# Designing a nanobody against a bacterial TonB-dependent receptor plug domain-containing protein

An arginine on a helix, next to a phenylalanine, marks this site on a bacterial TonB-dependent receptor plug domain-containing protein. Nearby strands and loops add acidic, basic and nonpolar side chains.

Target sequence: MSDLRRLAIAGCLVAVACGPAPRTAEPTPSRRVLLEHEIRGAQVATAYQIVARLRPEWLRRRGRASVRDPTAGAVVVYLDGMRQGGVRALDAIVAETVREMEYLSGQEATTRFGTGHGGGVILVRLR

Starting nanobody: EVQLLESGGGLVQAGDSLRLSCAASGRTYSLIAMGWFRQAPGKEREFVAAINLSRGSTYYADSVKGRFTISRDNAKNTVYLQMNSLKPEDTAIYYCAADRYFSEPYLHRAELYDYWGQGTQVTVSS

Numbering runs sequentially along each chain rather than by an antibody scheme, and all substitutions are in the binder. Every structure and binding effect here is computed, not measured.

## Trial 1

Problem: How do F102I and S103D in CDR3 affect the starting design?

Solution: Predicted affinity is far lower. Originally, F102 rests against target G81 and S103 hydrogen-bonds to the backbone of target R112. The variant cannot be placed reliably, and neither substitution can be singled out.

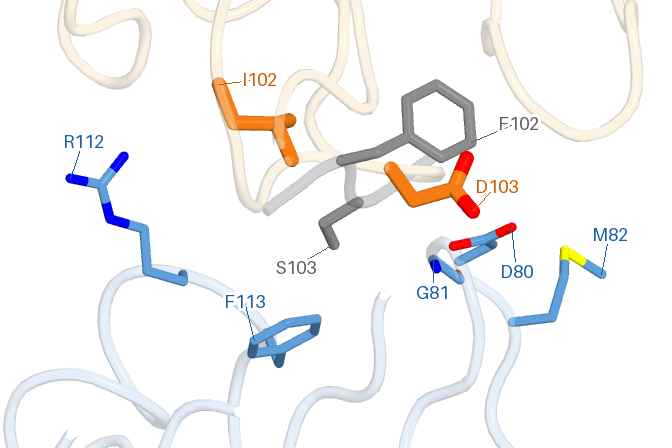
F102I and S103D are overlaid on the earlier pose near target G81 and R112, with old side chains gray, new ones orange and target residues blue. The close-ups each come from a single predicted structure, whose polar contacts are dashed; the text counts only contacts that most of the models share.

## Trial 2

Problem: What follows from S30W in CDR1 with D99W and R100Y in CDR3?

Solution: The variant underperforms badly in silico, with no dependable pose. Binder D99 and R100 originally form salt bridges with target R112 and E102, respectively, while the S30 and R100 backbones bond to target R125. Bulky, neutral rings may fit this charged patch poorly.

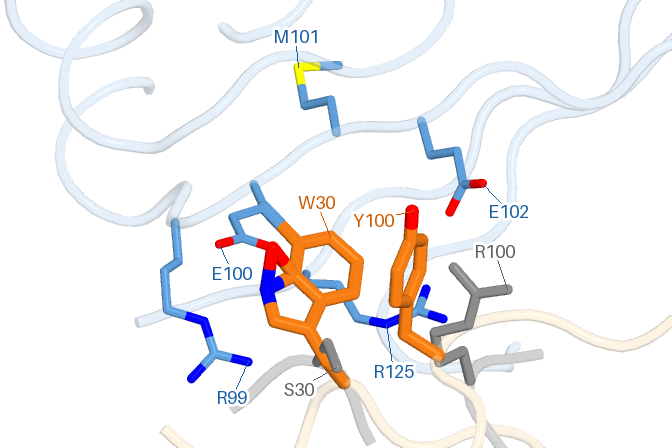
S30W and R100Y are shown with target E100, E102 and R125.

## Trial 3

Problem: What happens with Y29F in CDR1 and P105E in CDR3?

Solution: The pair is predicted to bind better and becomes the current lead. Without the hydroxyl, F29 lies against target E100 as well as R99. E105 brushes target F113 and G114, where proline had no stable contact. Either gain may offset the loss of the contacts that binder S103 and Y106 made with target R112.

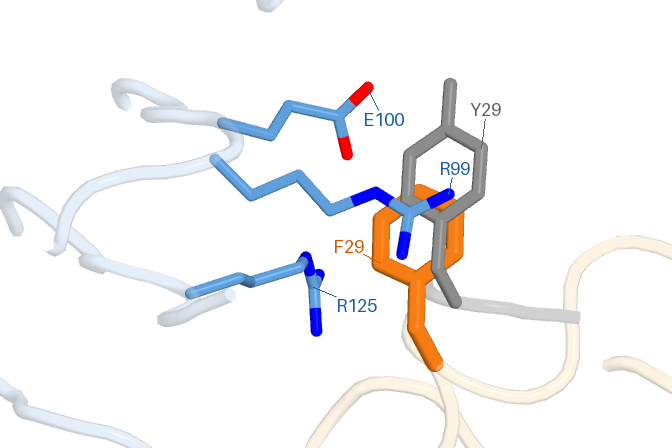
Y29F is shown beside target R99, E100 and R125.

## Trial 4

Problem: How does CDR3 respond to L112Y and D114F?

Solution: These substitutions are expected to hurt greatly. In the current lead, both positions engage target R112, L112 through its backbone and D114 through a salt bridge. Two rings might crowd that arginine, but the modelled complex is too uncertain to tell.

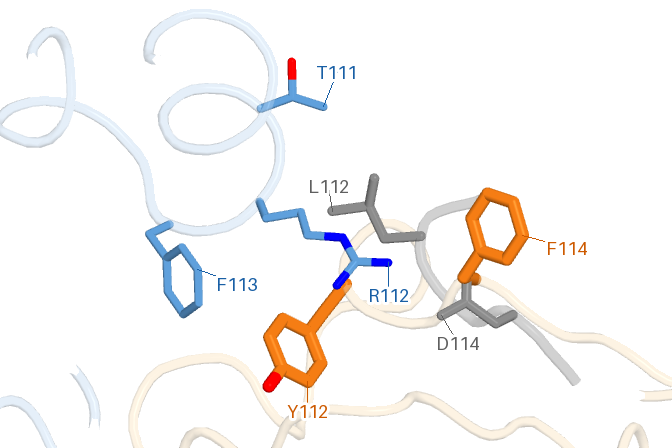
L112Y and D114F appear with target T111, R112 and F113.

## Trial 5

Problem: What do R55G in CDR2 and Y106G in CDR3 do?

Solution: Predicted affinity is lower. R55 lies against target M82, and Y106 covers target T111, F113 and G114. Neither glycine keeps a stable contact, so lost packing or extra loop flexibility is a plausible cause.

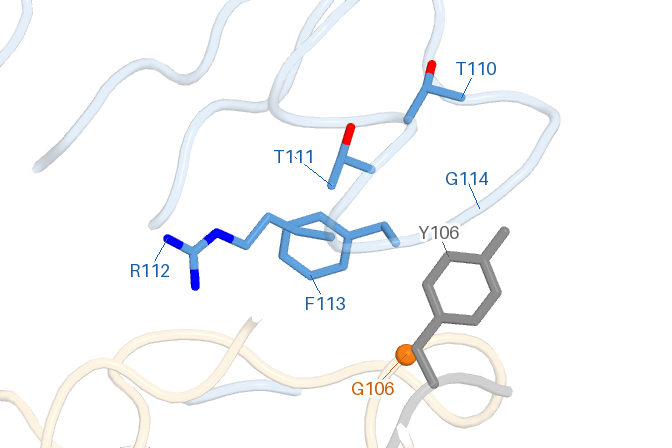
Y106G is shown alongside target T111, F113 and G114.

## Trial 6

Problem: How does F29G in CDR1 fare with Y101W and D114Q in CDR3?

Solution: The combination is predicted to be very harmful and has no reliable pose. In the current lead, Y101 hydrogen-bonds to target E102 and nestles among target L104, R112, F113 and L123. Tryptophan is larger and lacks that hydroxyl. The F29 ring and D114 charge also disappear, so the cause remains unresolved.

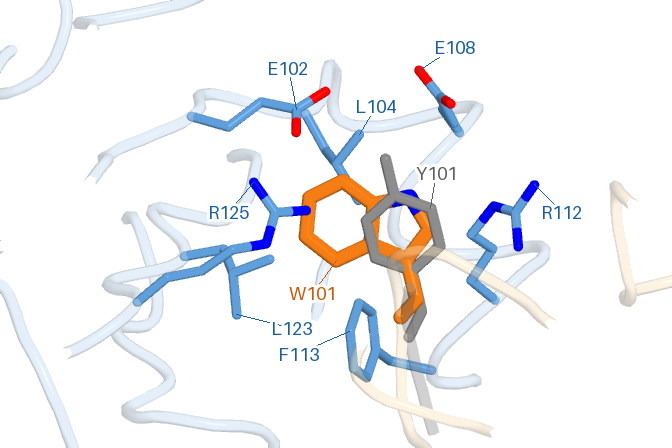
Y101W is shown among target E102, L104, R112, F113 and L123.

## Trial 7

Problem: What is the effect of H108R and R109L in CDR3?

Solution: The variant is predicted to bind far worse and cannot be positioned with confidence. Neither original residue touches the target consistently, so the contacts do not explain this result.

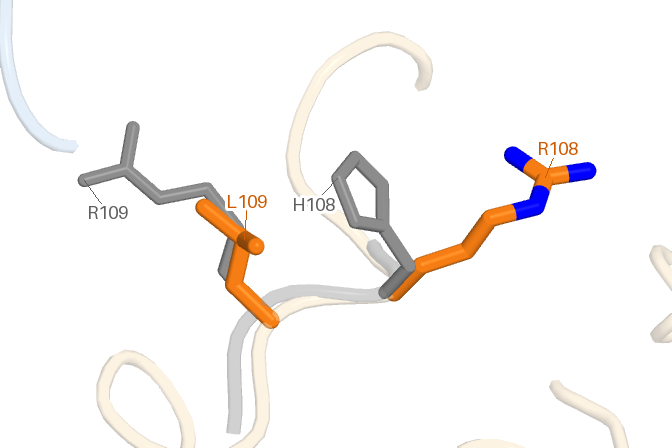
H108R and R109L are shown with no target residue close enough to draw.

## Trial 8

Problem: What comes of N52H in CDR2 with Y106L in CDR3?

Solution: This design outperforms the current lead in silico and replaces it. H52 grazes target D80, G81 and M82, where asparagine had no lasting contact, while L106 keeps only target F113. Binder I32 gains packing against target G81, and binder S54 a hydrogen bond to target D80. A closer fit around that target loop may explain the gain, though neither substitution is isolated.

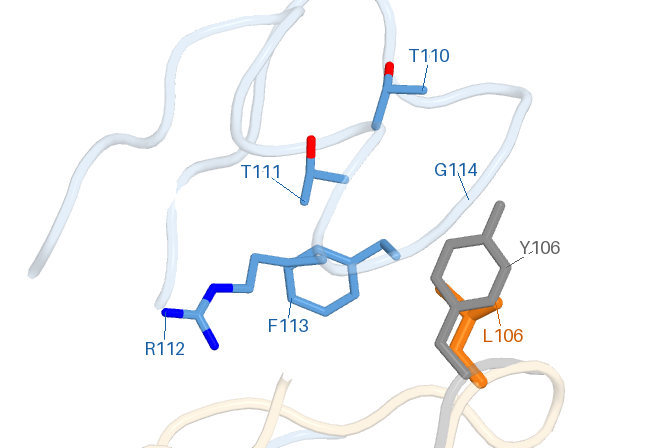
Y106L appears beside target T111, F113 and G114.

## Trial 9

Problem: How do Y101N and L106F in CDR3 perform?

Solution: Predicted affinity is much lower, and the pose is uncertain. Asparagine is probably too short and polar to replace the Y101 ring against target L104, F113 and L123. L106F simultaneously alters another contact with target F113.

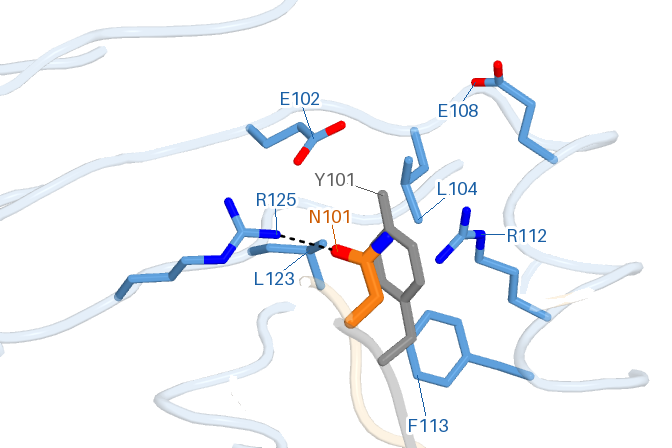
Y101N is shown with target E102, L104, F113 and L123.

## Trial 10

Problem: What if Y101I accompanies L106F instead?

Solution: The pair is predicted to bind worse than the current lead. I101 still touches target R112 and F113 but loses E102, L104 and L123, while F106 shifts to target T111 and G114. Hydrogen bonds to target R125 and D80 vanish, although binder R100 gains a salt bridge with target E108. The drop is smaller than with Y101N, suggesting that a nonpolar side chain preserves part of tyrosine's role.

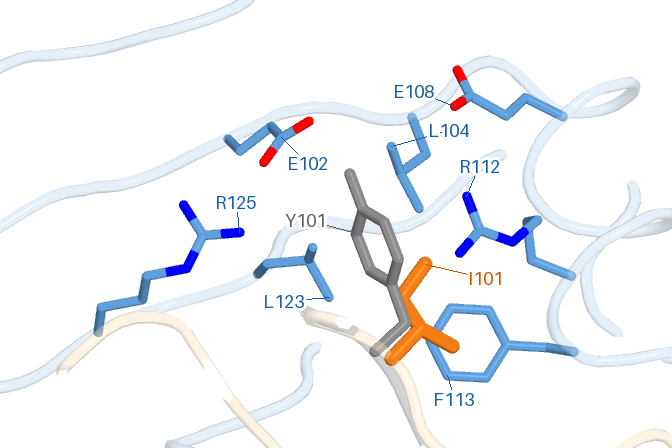
Y101I appears among target E102, L104, R112 and F113.

## Trial 11

Problem: What do S30N and I32A do in CDR1?

Solution: They are expected to hurt severely, leaving no trustworthy pose. In the current lead, the S30 backbone bonds to target R125, and I32 rests against target D80 and G81. Alanine may be too small to maintain that packing, though S30N could contribute.

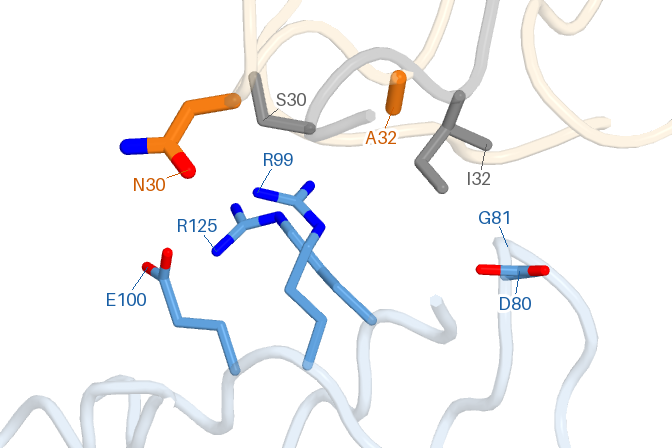
S30N and I32A are shown near target D80, G81 and R125.

## Trial 12

Problem: How do S30K, S54F and D114E, one in each CDR, act together?

Solution: Predicted affinity is higher, making this the current lead. K30 keeps the backbone bond to target R125, and F54 trades a hydrogen bond with target D80 for packing. Binder H52 and S103 gain hydrogen bonds to the backbones of target G81 and F113, respectively. These gains apparently outweigh the loss of the salt bridges from binder positions 99 and 114 to target R112.

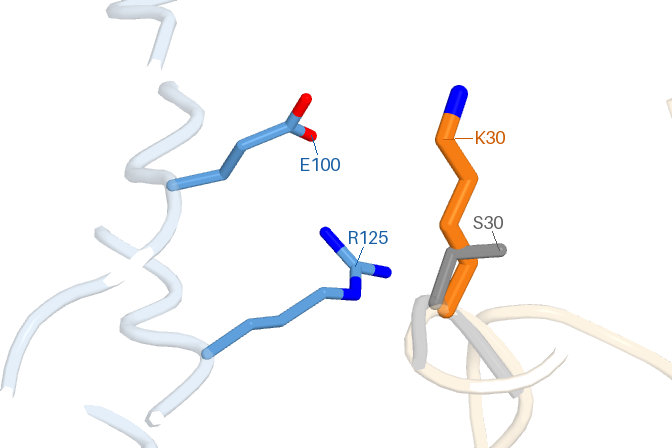
S30K is shown beside target E100 and R125.

## Trial 13

Problem: What results from I32F in CDR1 and E105P in CDR3?

Solution: The variant underperforms heavily in silico, and its placement is unreliable. Proline cannot reproduce the hydrogen bond that E105 now makes to the backbone of target T115. Phenylalanine may also be too bulky where I32 meets target D80 and G81.

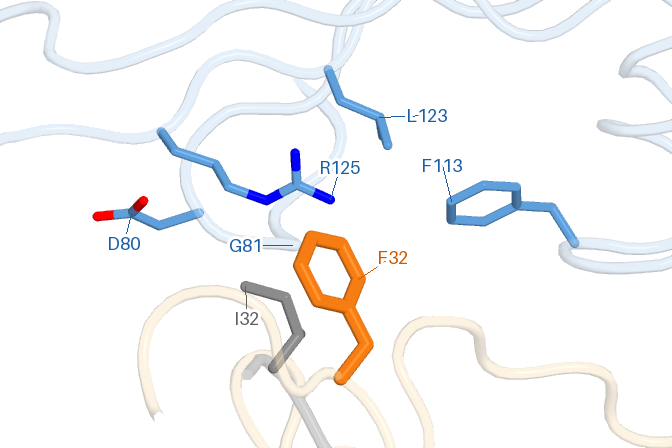
I32F appears with target D80, G81 and R125.

## Trial 14

Problem: How does CDR3 take Y101S, S103G and L112P?

Solution: The set is predicted to be highly harmful and yields no credible pose. It removes the Y101 ring and the S103 hydroxyl, both at target F113. Proline may also distort the binder backbone where L112 bonds to target R112.

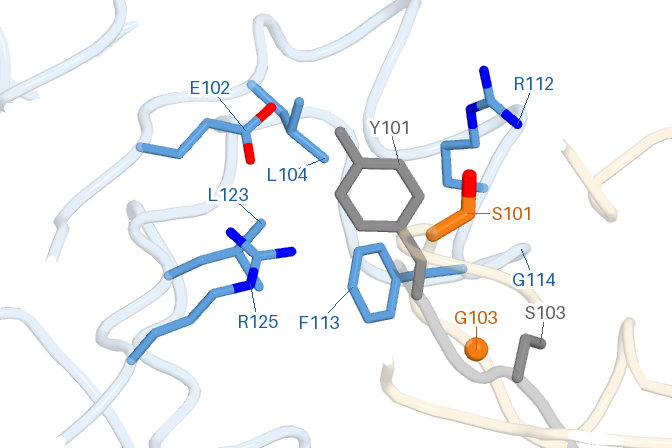
Y101S and S103G are overlaid on the earlier pose near target E102, R112 and F113.

## Trial 15

Problem: What happens with R100Y and F102S in CDR3?

Solution: The design is predicted to bind much worse, with no well-defined pose. Tyrosine cannot replace the salt bridge from R100 to target E102. F102 only skims target F113 but might support its own loop, so either substitution could be responsible.

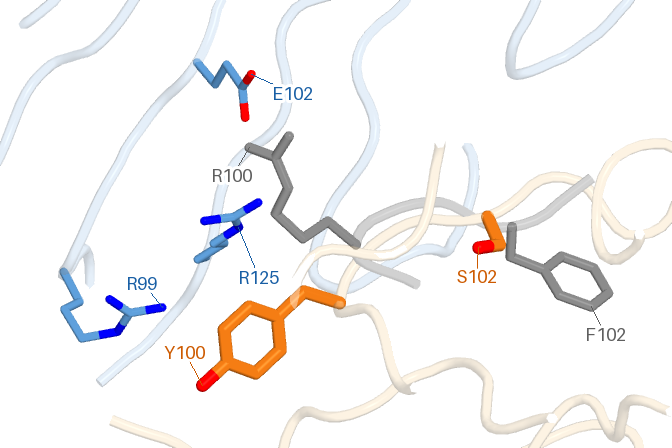
R100Y and F102S are shown with target R99, E102 and R125.

## What this target wants

The best design comes from trial 12 and carries Y29F, S30K, N52H, S54F, P105E, Y106L and D114E. It is predicted to bind far better than the start, with a confidently modelled interface.

Final sequence: EVQLLESGGGLVQAGDSLRLSCAASGRTFKLIAMGWFRQAPGKEREFVAAIHLFRGSTYYADSVKGRFTISRDNAKNTVYLQMNSLKPEDTAIYYCAADRYFSEELLHRAELYEYWGQGTQVTVSS

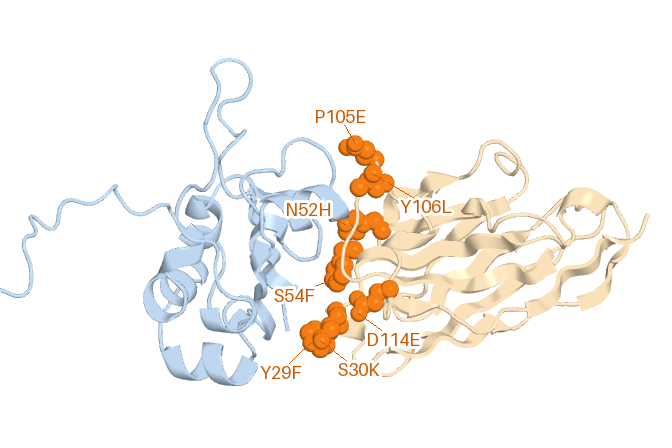
The final complex shows the target in pale blue and the binder in pale orange, with side chains that differ from the start as orange spheres.

The predictions favor a tyrosine at binder position 101, with its hydroxyl on target E102 and its ring among target L104, R112, F113 and L123. Beside it, binder R100 supplies a positive partner for target E102. Elsewhere in CDR3, a small polar S103 and a nonpolar L106 suit target F113, while E105 accepts a hydrogen bond from the backbone of target T115.

In the other binder loops, they favor an aromatic F29 against target R99, E100 and R125, with a mid-sized nonpolar I32, a hydrogen-bonding H52 and an aromatic F54 around target D80 and G81. Binder backbone bonds hold target R125 through positions 30 and 100, and target R112 through position 112. Salt bridges to target R112 appear dispensable.

The predictions disfavor combinations that replace binder R100, Y101 or F102, resize I32, strip positions 55 and 106 to glycine, or alter H108, R109 or L112. Because the substitutions come in groups, these position-by-position preferences remain inferences.